Single edits to a nanobody against a Ruminococcus protein

The starting design is a 113-residue nanobody that sits across a helix and a neighbouring loop of its target, a cyclic nucleotide-binding domain-containing protein from Ruminococcus (possibly a single domain of it). All structures and outcomes here are computed rather than measured, so every effect on binding is a prediction.

Target sequence: MKFTLTVKKKLSNVEFGAAEPCTNVSPDGSFEADSLPFARRDCNAYVRAWCEGHGLKMRTQKDWAKNMRTKALEKQVMVQNGDKPETYVFVLEG

Starting nanobody: QVQLQESGGGLVQPGGSLRLSCAASGTLSSYKVLGWYRQAPGKERELVASIFNDGSTHYAESVEGRFTISRDNVKNTLYLQMNSLKPEDTAMYYCRDIVYDSWGQGTQVTVSS

In silico complex, binder last:
């Protein structure tokens, strides 16, 4: 099964930056997994590696939750960028 | 799993340069994100530089402009070019497959007059 992982920065309670592919997965963020549970497991590693590869220290994270409007699974991650807290939302579709 | 082995460390004077190499037993194109880390005595291990599968890079602020990460898929090798070295760069340097959490054994870099 084919899945796509993207990421966007939360700028405020109502505003997000542009969604961009998680290029540590592939150039367009696409990958294959046998099922949704396996895709989620793989994305937990991809999310951690994305944060670490950008020098972001993960502080807290929420479990994958379905966005009922888009049907995508989303994971909110709060990180420390030096002294500055930042929040990213990872979006898994497939 | 892929095995990683660092080389190229040594003793160098401030202002000098070194090039670290990281040889992989598997094809580097199968790595999704690779990084160089360092650990000074009594300090936590920190990310120095990373390179993503698309060739994009990230550097720690303390080394940006002085260090360059690169990969050579033909030679199956990850590099760290270190220029304008400072005593503060003294550490054990490790390469890492960040996705699968695989580490090399490290190479010592010592910058002193």
């Amino acid at each position: 099964m084919k899945f796509t992982l993207t990421v966007k920065k939360k700028l405020s309670n109502v505003e997000f930056g542009a969604a961009e592919p998680c290029t540590n997965v592939s150039p367009d963020g696409s990958f294959e997994a046998d099922s949704l549970p396996f895709a989620r497991r793989d994305c937990n590693a991809y999310v951690r590696a994305w944060c670490e590869g950008h020098g972001l220290k993960m502080r807290t994270q929420k479990d994958w939750a379905k966005n009922m409007r888009t049907k995508a699974l989303e994971k909110q991650v709060m990180v420390q960028n030096g002294d500055k807290p930042e929040t990213y939302v990872f979006v898994l579709e497939g | 799993q892929v095995q990683l082995q660092e080389s190229g460390g040594g003793l160098v004077q401030p202002g000098g340069s070194l090039r670290l190499s990281c040889a992989a037993s598997g094809t580097l194109s199968s790595y999704k994100v690779l990084g160089w880390y360092r650990q000074a005595p009594g300090k936590e291990r920190e990310l120095v530089a990373s390179i993503f599968n698309d060739g994009s890079t990230h550097y720690a602020e303390s080394v940006e402009g002085r260090f360059t990460i690169s990969r050579d898929n033909v030679k199956n090798t990850l590099y760290l070019q270190m220029n304008s070295l400072k005593p503060e760069d003294t550490a054990m340097y490790y390469c890492r497959d960040i996705v699968y959490d695989s580490w090399g054994q490290g190479t010592q870099v010592t910058v002193s007059s």

Numbering is sequential along each chain and follows no antibody scheme. The binder's CDR1 meets the target loop at N24 and V25. CDR2 reaches from target T23 to the end of the helix at G53 and H54. CDR3 lies along the helix at target Y46, R48 and A49, and binder R96 forms a salt bridge with target E52. Each trial is compared with the incumbent, the best design up to that point.

Trial 1 makes the edit S50K in CDR2, where the serine rests on target G53 and hydrogen-bonds to its backbone. The predicted outcome for engagement of the target is a large loss. The variant has no reliable pose, probably because lysine is too long for a spot so close to the target backbone.

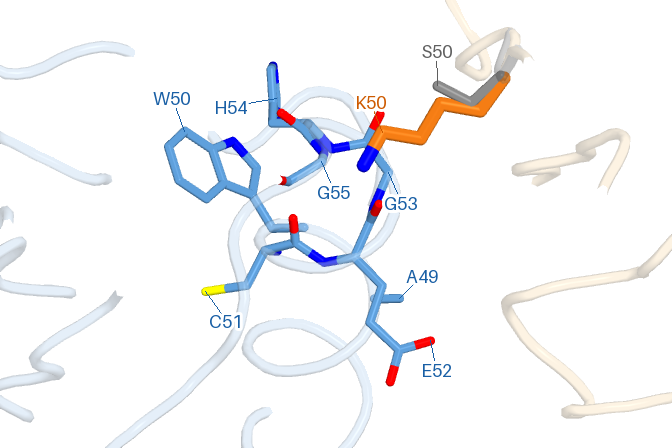
S50K laid onto the earlier design's pose near target E52, G53 and H54, with the old side chain gray, the new one orange and target residues blue. The close-ups each come from a single predicted structure, whose polar contacts are dashed; the description keeps to bonds found in a majority of the models.

Trial 2 tests V33N in CDR1, where the valine lies against target N24. The change seems to help predicted binding, and it is carried forward. Asparagine keeps that contact. Elsewhere, binder F52 gains contact with target T23 and binder N53 hydrogen-bonds to the backbone of T23 and V25, while binder H58 leaves target G55. The benefit may come from CDR2 settling against the target loop.

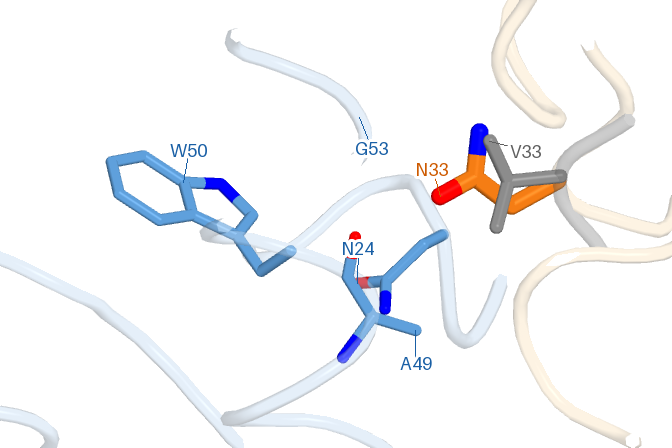
V33N with target N24, A49, W50 and G53.

Trial 3 introduces Y100H in CDR3, where the tyrosine has no stable contact with the target. The prediction is much better binding, and this variant becomes the incumbent. Histidine makes no lasting contact either, while binder N53 loses its bond to target V25 and binder D54 loses a contact with target P27. The contacts do not explain the gain.

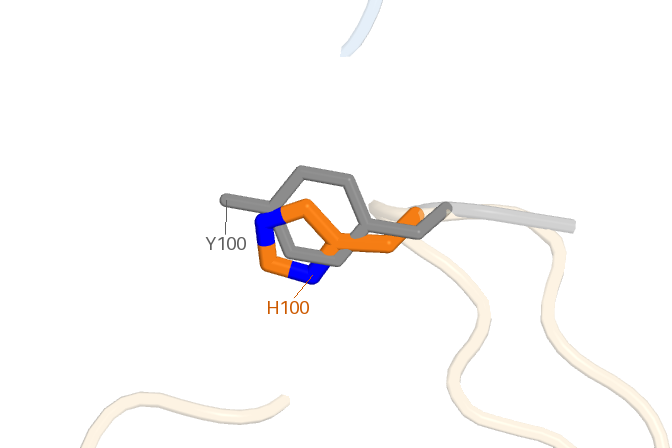
Y100H, with no target residue close enough to be drawn.

Trial 4 makes V99P in CDR3. The valine sits against target Y46 and A49, and its backbone hydrogen-bonds to R48. With this edit, the binder is expected to fall far short of the incumbent. No dependable pose emerges. Proline restricts the backbone and lacks an amide hydrogen, so it may disturb the geometry needed for the bond to R48.

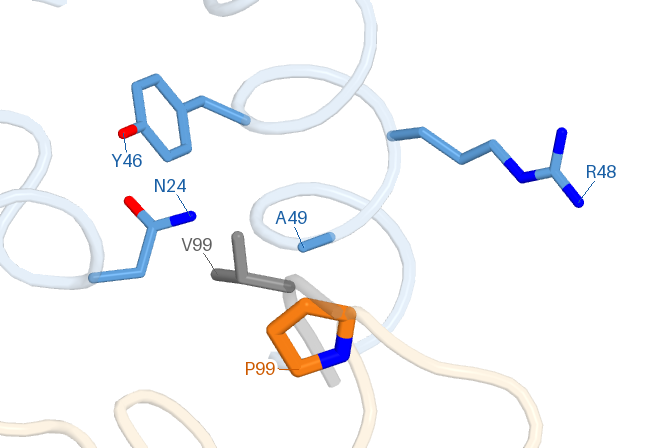
V99P with target Y46, R48 and A49.

Trial 5 tests D54E in CDR2, where the aspartate touches and hydrogen-bonds to target T23. The predicted direction of binding is downward. Glutamate preserves both interactions, but binder F52 loses contact with T23. Since the charge is unchanged, the extra methylene is the likely cause, perhaps easing CDR2 away from the target loop.

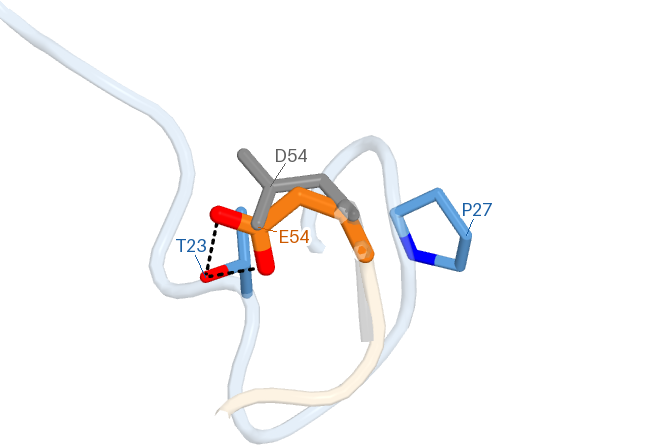
D54E with target T23 and P27.

Trial 6 replaces the same aspartate, the partner of target T23, with tyrosine (D54Y). The modelled outcome is a large loss of engagement. The variant cannot be placed with confidence, which suggests that a bulky, neutral ring is a poor substitute for a short carboxylate here.

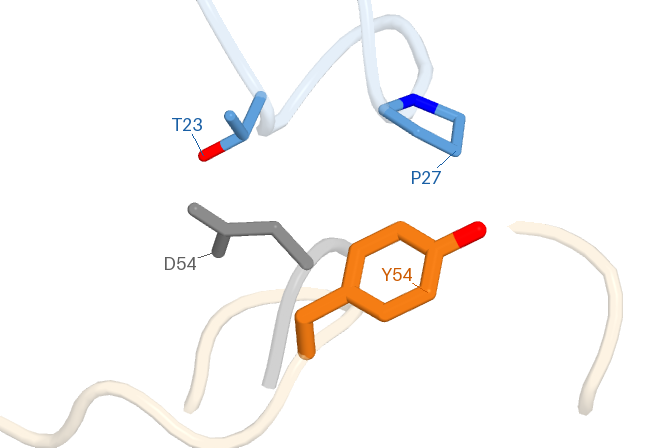
D54Y with target T23 and P27.

Trial 7 introduces H58R in CDR2, where the histidine leans on target H54. The change seems to hurt predicted binding severely. The model finds no convincing arrangement of the complex. A long, flexible cation may be unable to reproduce the compact fit of one ring against another.

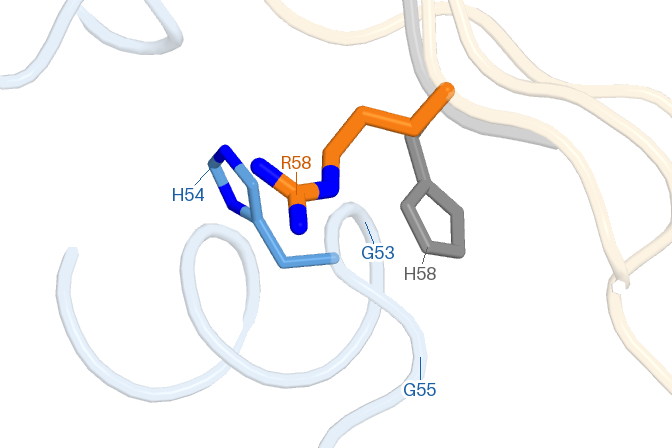
H58R laid onto the earlier design's pose, with target G53, H54 and G55.

Trial 8 makes S56Y in CDR2, where the serine only grazes target T23. The prediction is much worse binding. Tyrosine reaches target H54, and binder F52 and H58 pick up target W50 and G55, respectively. However, binder F52 loses contact with target T23, binder N53 loses its backbone bond to T23, and framework L47 leaves target G53. The larger side chain appears to shift CDR2 off the target loop, a cost the new contacts do not repay.

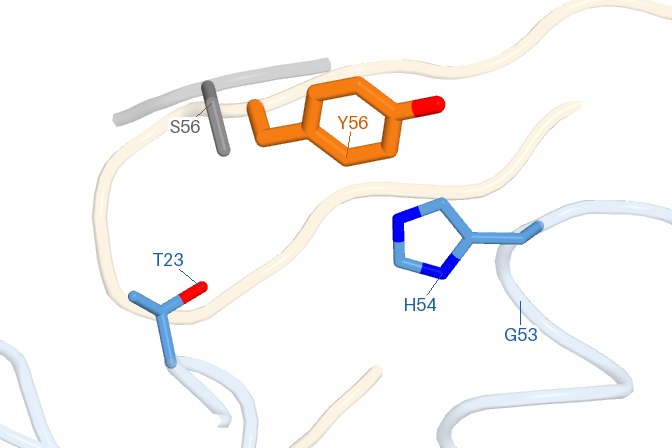
S56Y with target T23, G53 and H54.

Trial 9 tests N53L in CDR2. The asparagine hydrogen-bonds to the backbone of target T23 and N24, including a backbone-to-backbone bond with T23, and lies against S26 and P27. With this edit, the binder is expected to perform far below the incumbent. Leucine merely brushes target T23, V25, S26 and P27. It is similar in size but has no polar side-chain atoms, so the lost hydrogen bonds are the likely cause.

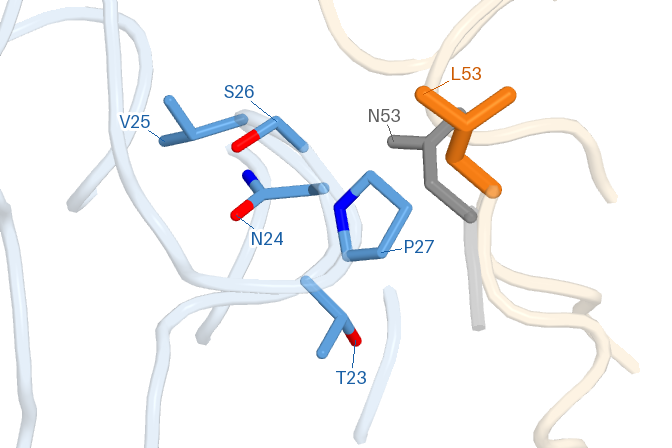
N53L with the target loop from T23 to P27.

Trial 10 introduces H58L, again replacing the histidine that rests on target H54. Predicted binding moves sharply downward. As with arginine, no trustworthy pose results. Neither positive charge nor hydrophobic bulk seems able to stand in for histidine's flat, polar ring.

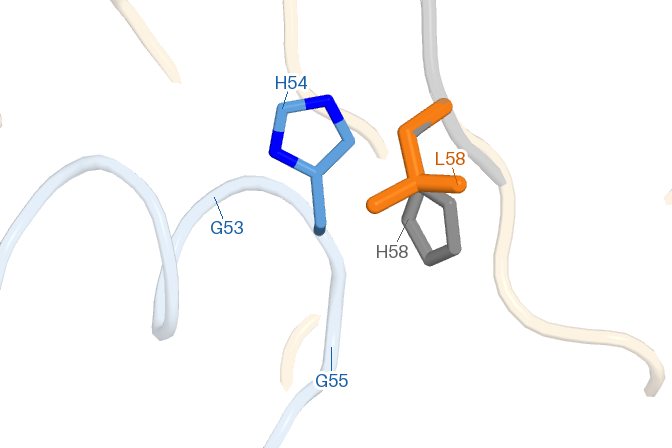
H58L laid onto the earlier design's pose, with target G53, H54 and G55.

Trial 11 makes V99L, changing the valine that contacts target Y46 and A49 and bonds through its backbone to R48. The computed outcome for engagement is a loss. Leucine keeps all of these interactions and adds target A45, so the contacts alone do not account for the decline. Taken with the proline result, it suggests that valine's compact, beta-branched shape suits the local backbone.

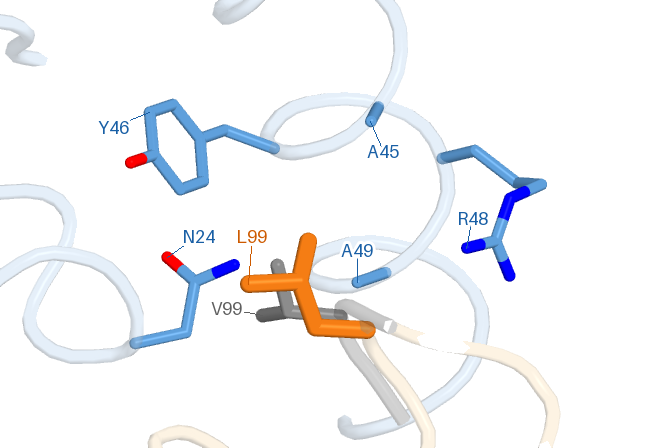
V99L with target A45, Y46, R48 and A49.

Trial 12 tests D54Q at the aspartate that hydrogen-bonds to target T23. The change seems to hurt predicted binding greatly. The pose becomes uncertain. Glutamine is about as long as glutamate yet fares worse, which suggests that the carboxylate matters as well as the length.

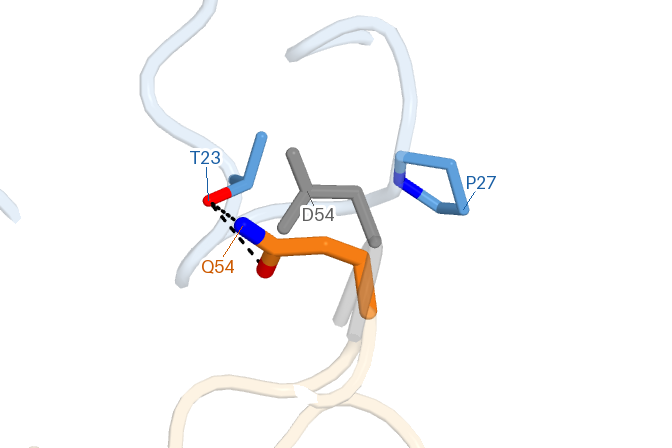
D54Q with target T23 and P27.

Trial 13 introduces N33F in CDR1, where the asparagine from trial 2 touches target N24. The prediction is better binding, and the edit is carried forward alongside Y100H. Phenylalanine retains N24 and extends to target A49 and G53, while binder H58 also gains contact with G53. The small side chain of alanine and its absence in glycine probably leave room for a ring to bridge the target's loop and helix, which neither valine nor asparagine does.

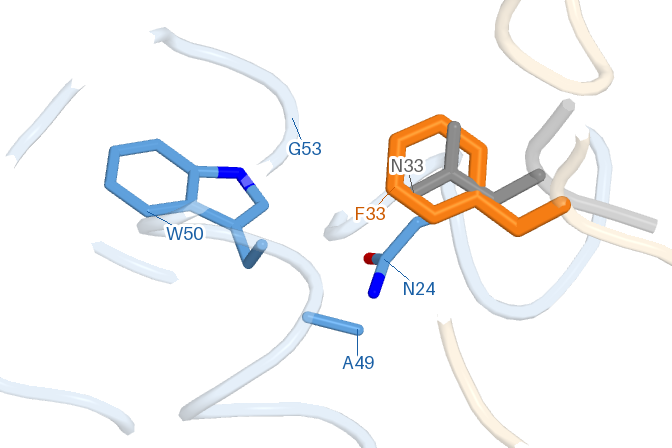
N33F with target N24, A49, W50 and G53.

Trial 14 makes D54Y on the new incumbent, where the aspartate still touches and hydrogen-bonds to target T23. With this edit, the binder is expected to trail the incumbent by a wide margin. Once more there is no credible pose, so the added packing at position 33 does not appear to relax the preference for a short acid.

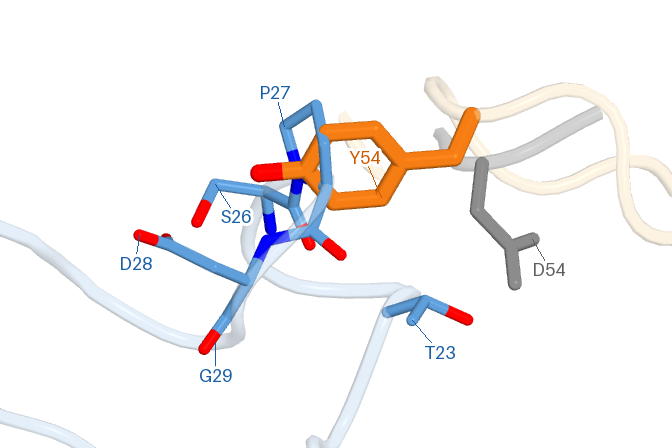
D54Y laid onto the earlier design's pose, with target T23, S26, P27 and D28.

Trial 15 tests I98A in CDR3. The isoleucine rests on target A49, and its backbone hydrogen-bonds to R48. The predicted direction of binding is steeply downward. Alanine still touches A49, but the bond to R48 disappears. Binder K32 gains target V25 and Y46, and binder Y37 hydrogen-bonds to target E52, while binder Y31 loses target S26 and P27 and binder F33 loses N24. These scattered changes suggest that isoleucine's bulk helps set the seating of the whole nanobody.

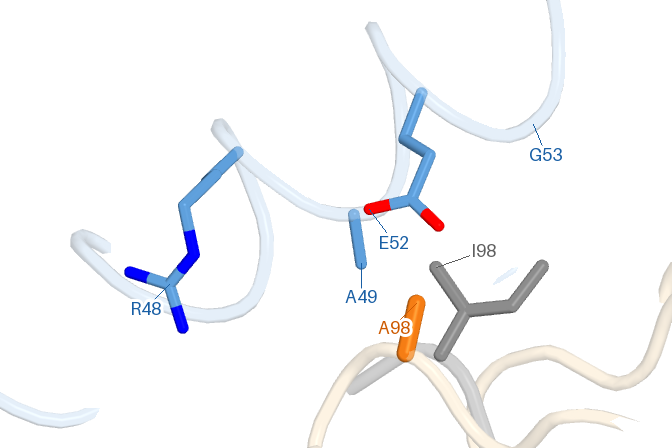
I98A with target R48, A49, E52 and G53.

Trial 16 introduces I98R at the same isoleucine, next to target R48 and A49. The predicted outcome for engagement is a large loss. The complex has no well-supported pose. Arginine gives up the branched hydrophobic shape, as alanine does, and may also be repelled by target R48 and binder R96.

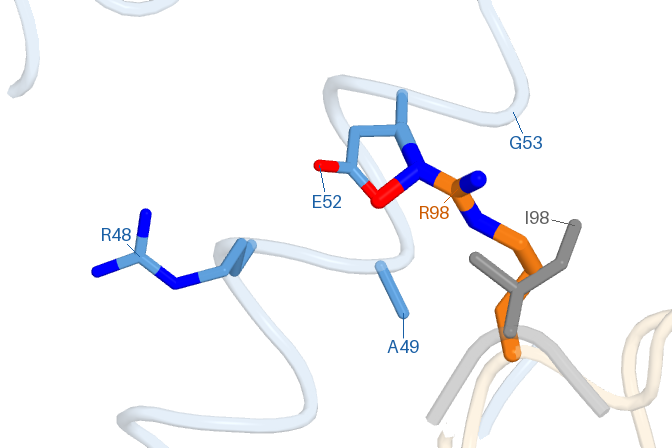
I98R with target R48, A49, E52 and G53.

Trial 17 makes S56V, replacing the serine that lightly touches target T23. The change seems to hurt predicted binding badly. No reliable pose is found, and the serine's faint contact does not explain so large an effect. Since tyrosine also fares poorly, the CDR2 turn may need a small polar residue to hold its shape.

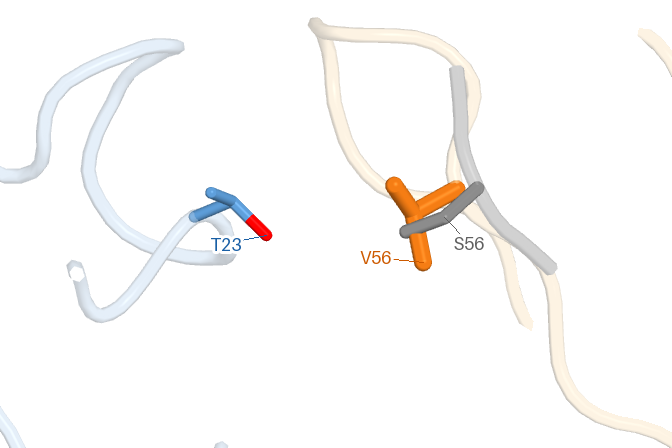
S56V laid onto the earlier design's pose, with target T23.

The best design overall is the one from trial 13. It differs from the start by V33F, reached by way of asparagine, and Y100H. It is predicted to bind much better than the starting design, and its interface is modelled with confidence.

Final nanobody: QVQLQESGGGLVQPGGSLRLSCAASGTLSSYKFLGWYRQAPGKERELVASIFNDGSTHYAESVEGRFTISRDNVKNTLYLQMNSLKPEDTAMYYCRDIVHDSWGQGTQVTVSS

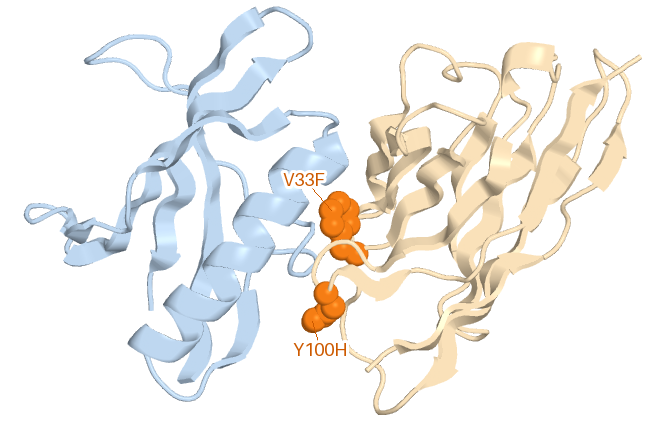
The whole final complex, with the target pale blue, the binder pale orange and the side chains that differ from the start shown as orange spheres.

For this target, the predictions favor a binder that holds the T23 to P27 loop with short polar side chains and covers the helix with well-fitted hydrophobic ones. On the loop side, that means binder N53 bonding to the target backbone and D54 to target T23, with a small S56 nearby and Y31 against target S26 and P27. Aromatic rings at binder 33 and 52 span loop and helix, while S50 and H58 bond to the backbone of target G53 and H54, respectively. Along the helix, the beta-branched binder residues I98 and V99 cover target A49 and bond through their backbones to R48, and binder R96 pairs with target E52. Y31, F52 and R96 are never edited, so their roles rest on modelled contacts alone. Histidine is preferred to tyrosine at binder 100, for reasons the interface does not reveal.

The predictions disfavor long cations at binder 50, 58 and 98, leucine in place of N53 or H58, longer or neutral residues at 54, larger residues at 56, alanine at 98, and proline or leucine at 99. Added contacts are no guarantee of better predicted binding, especially when they come at the cost of the hydrogen bonds to target T23 or R48.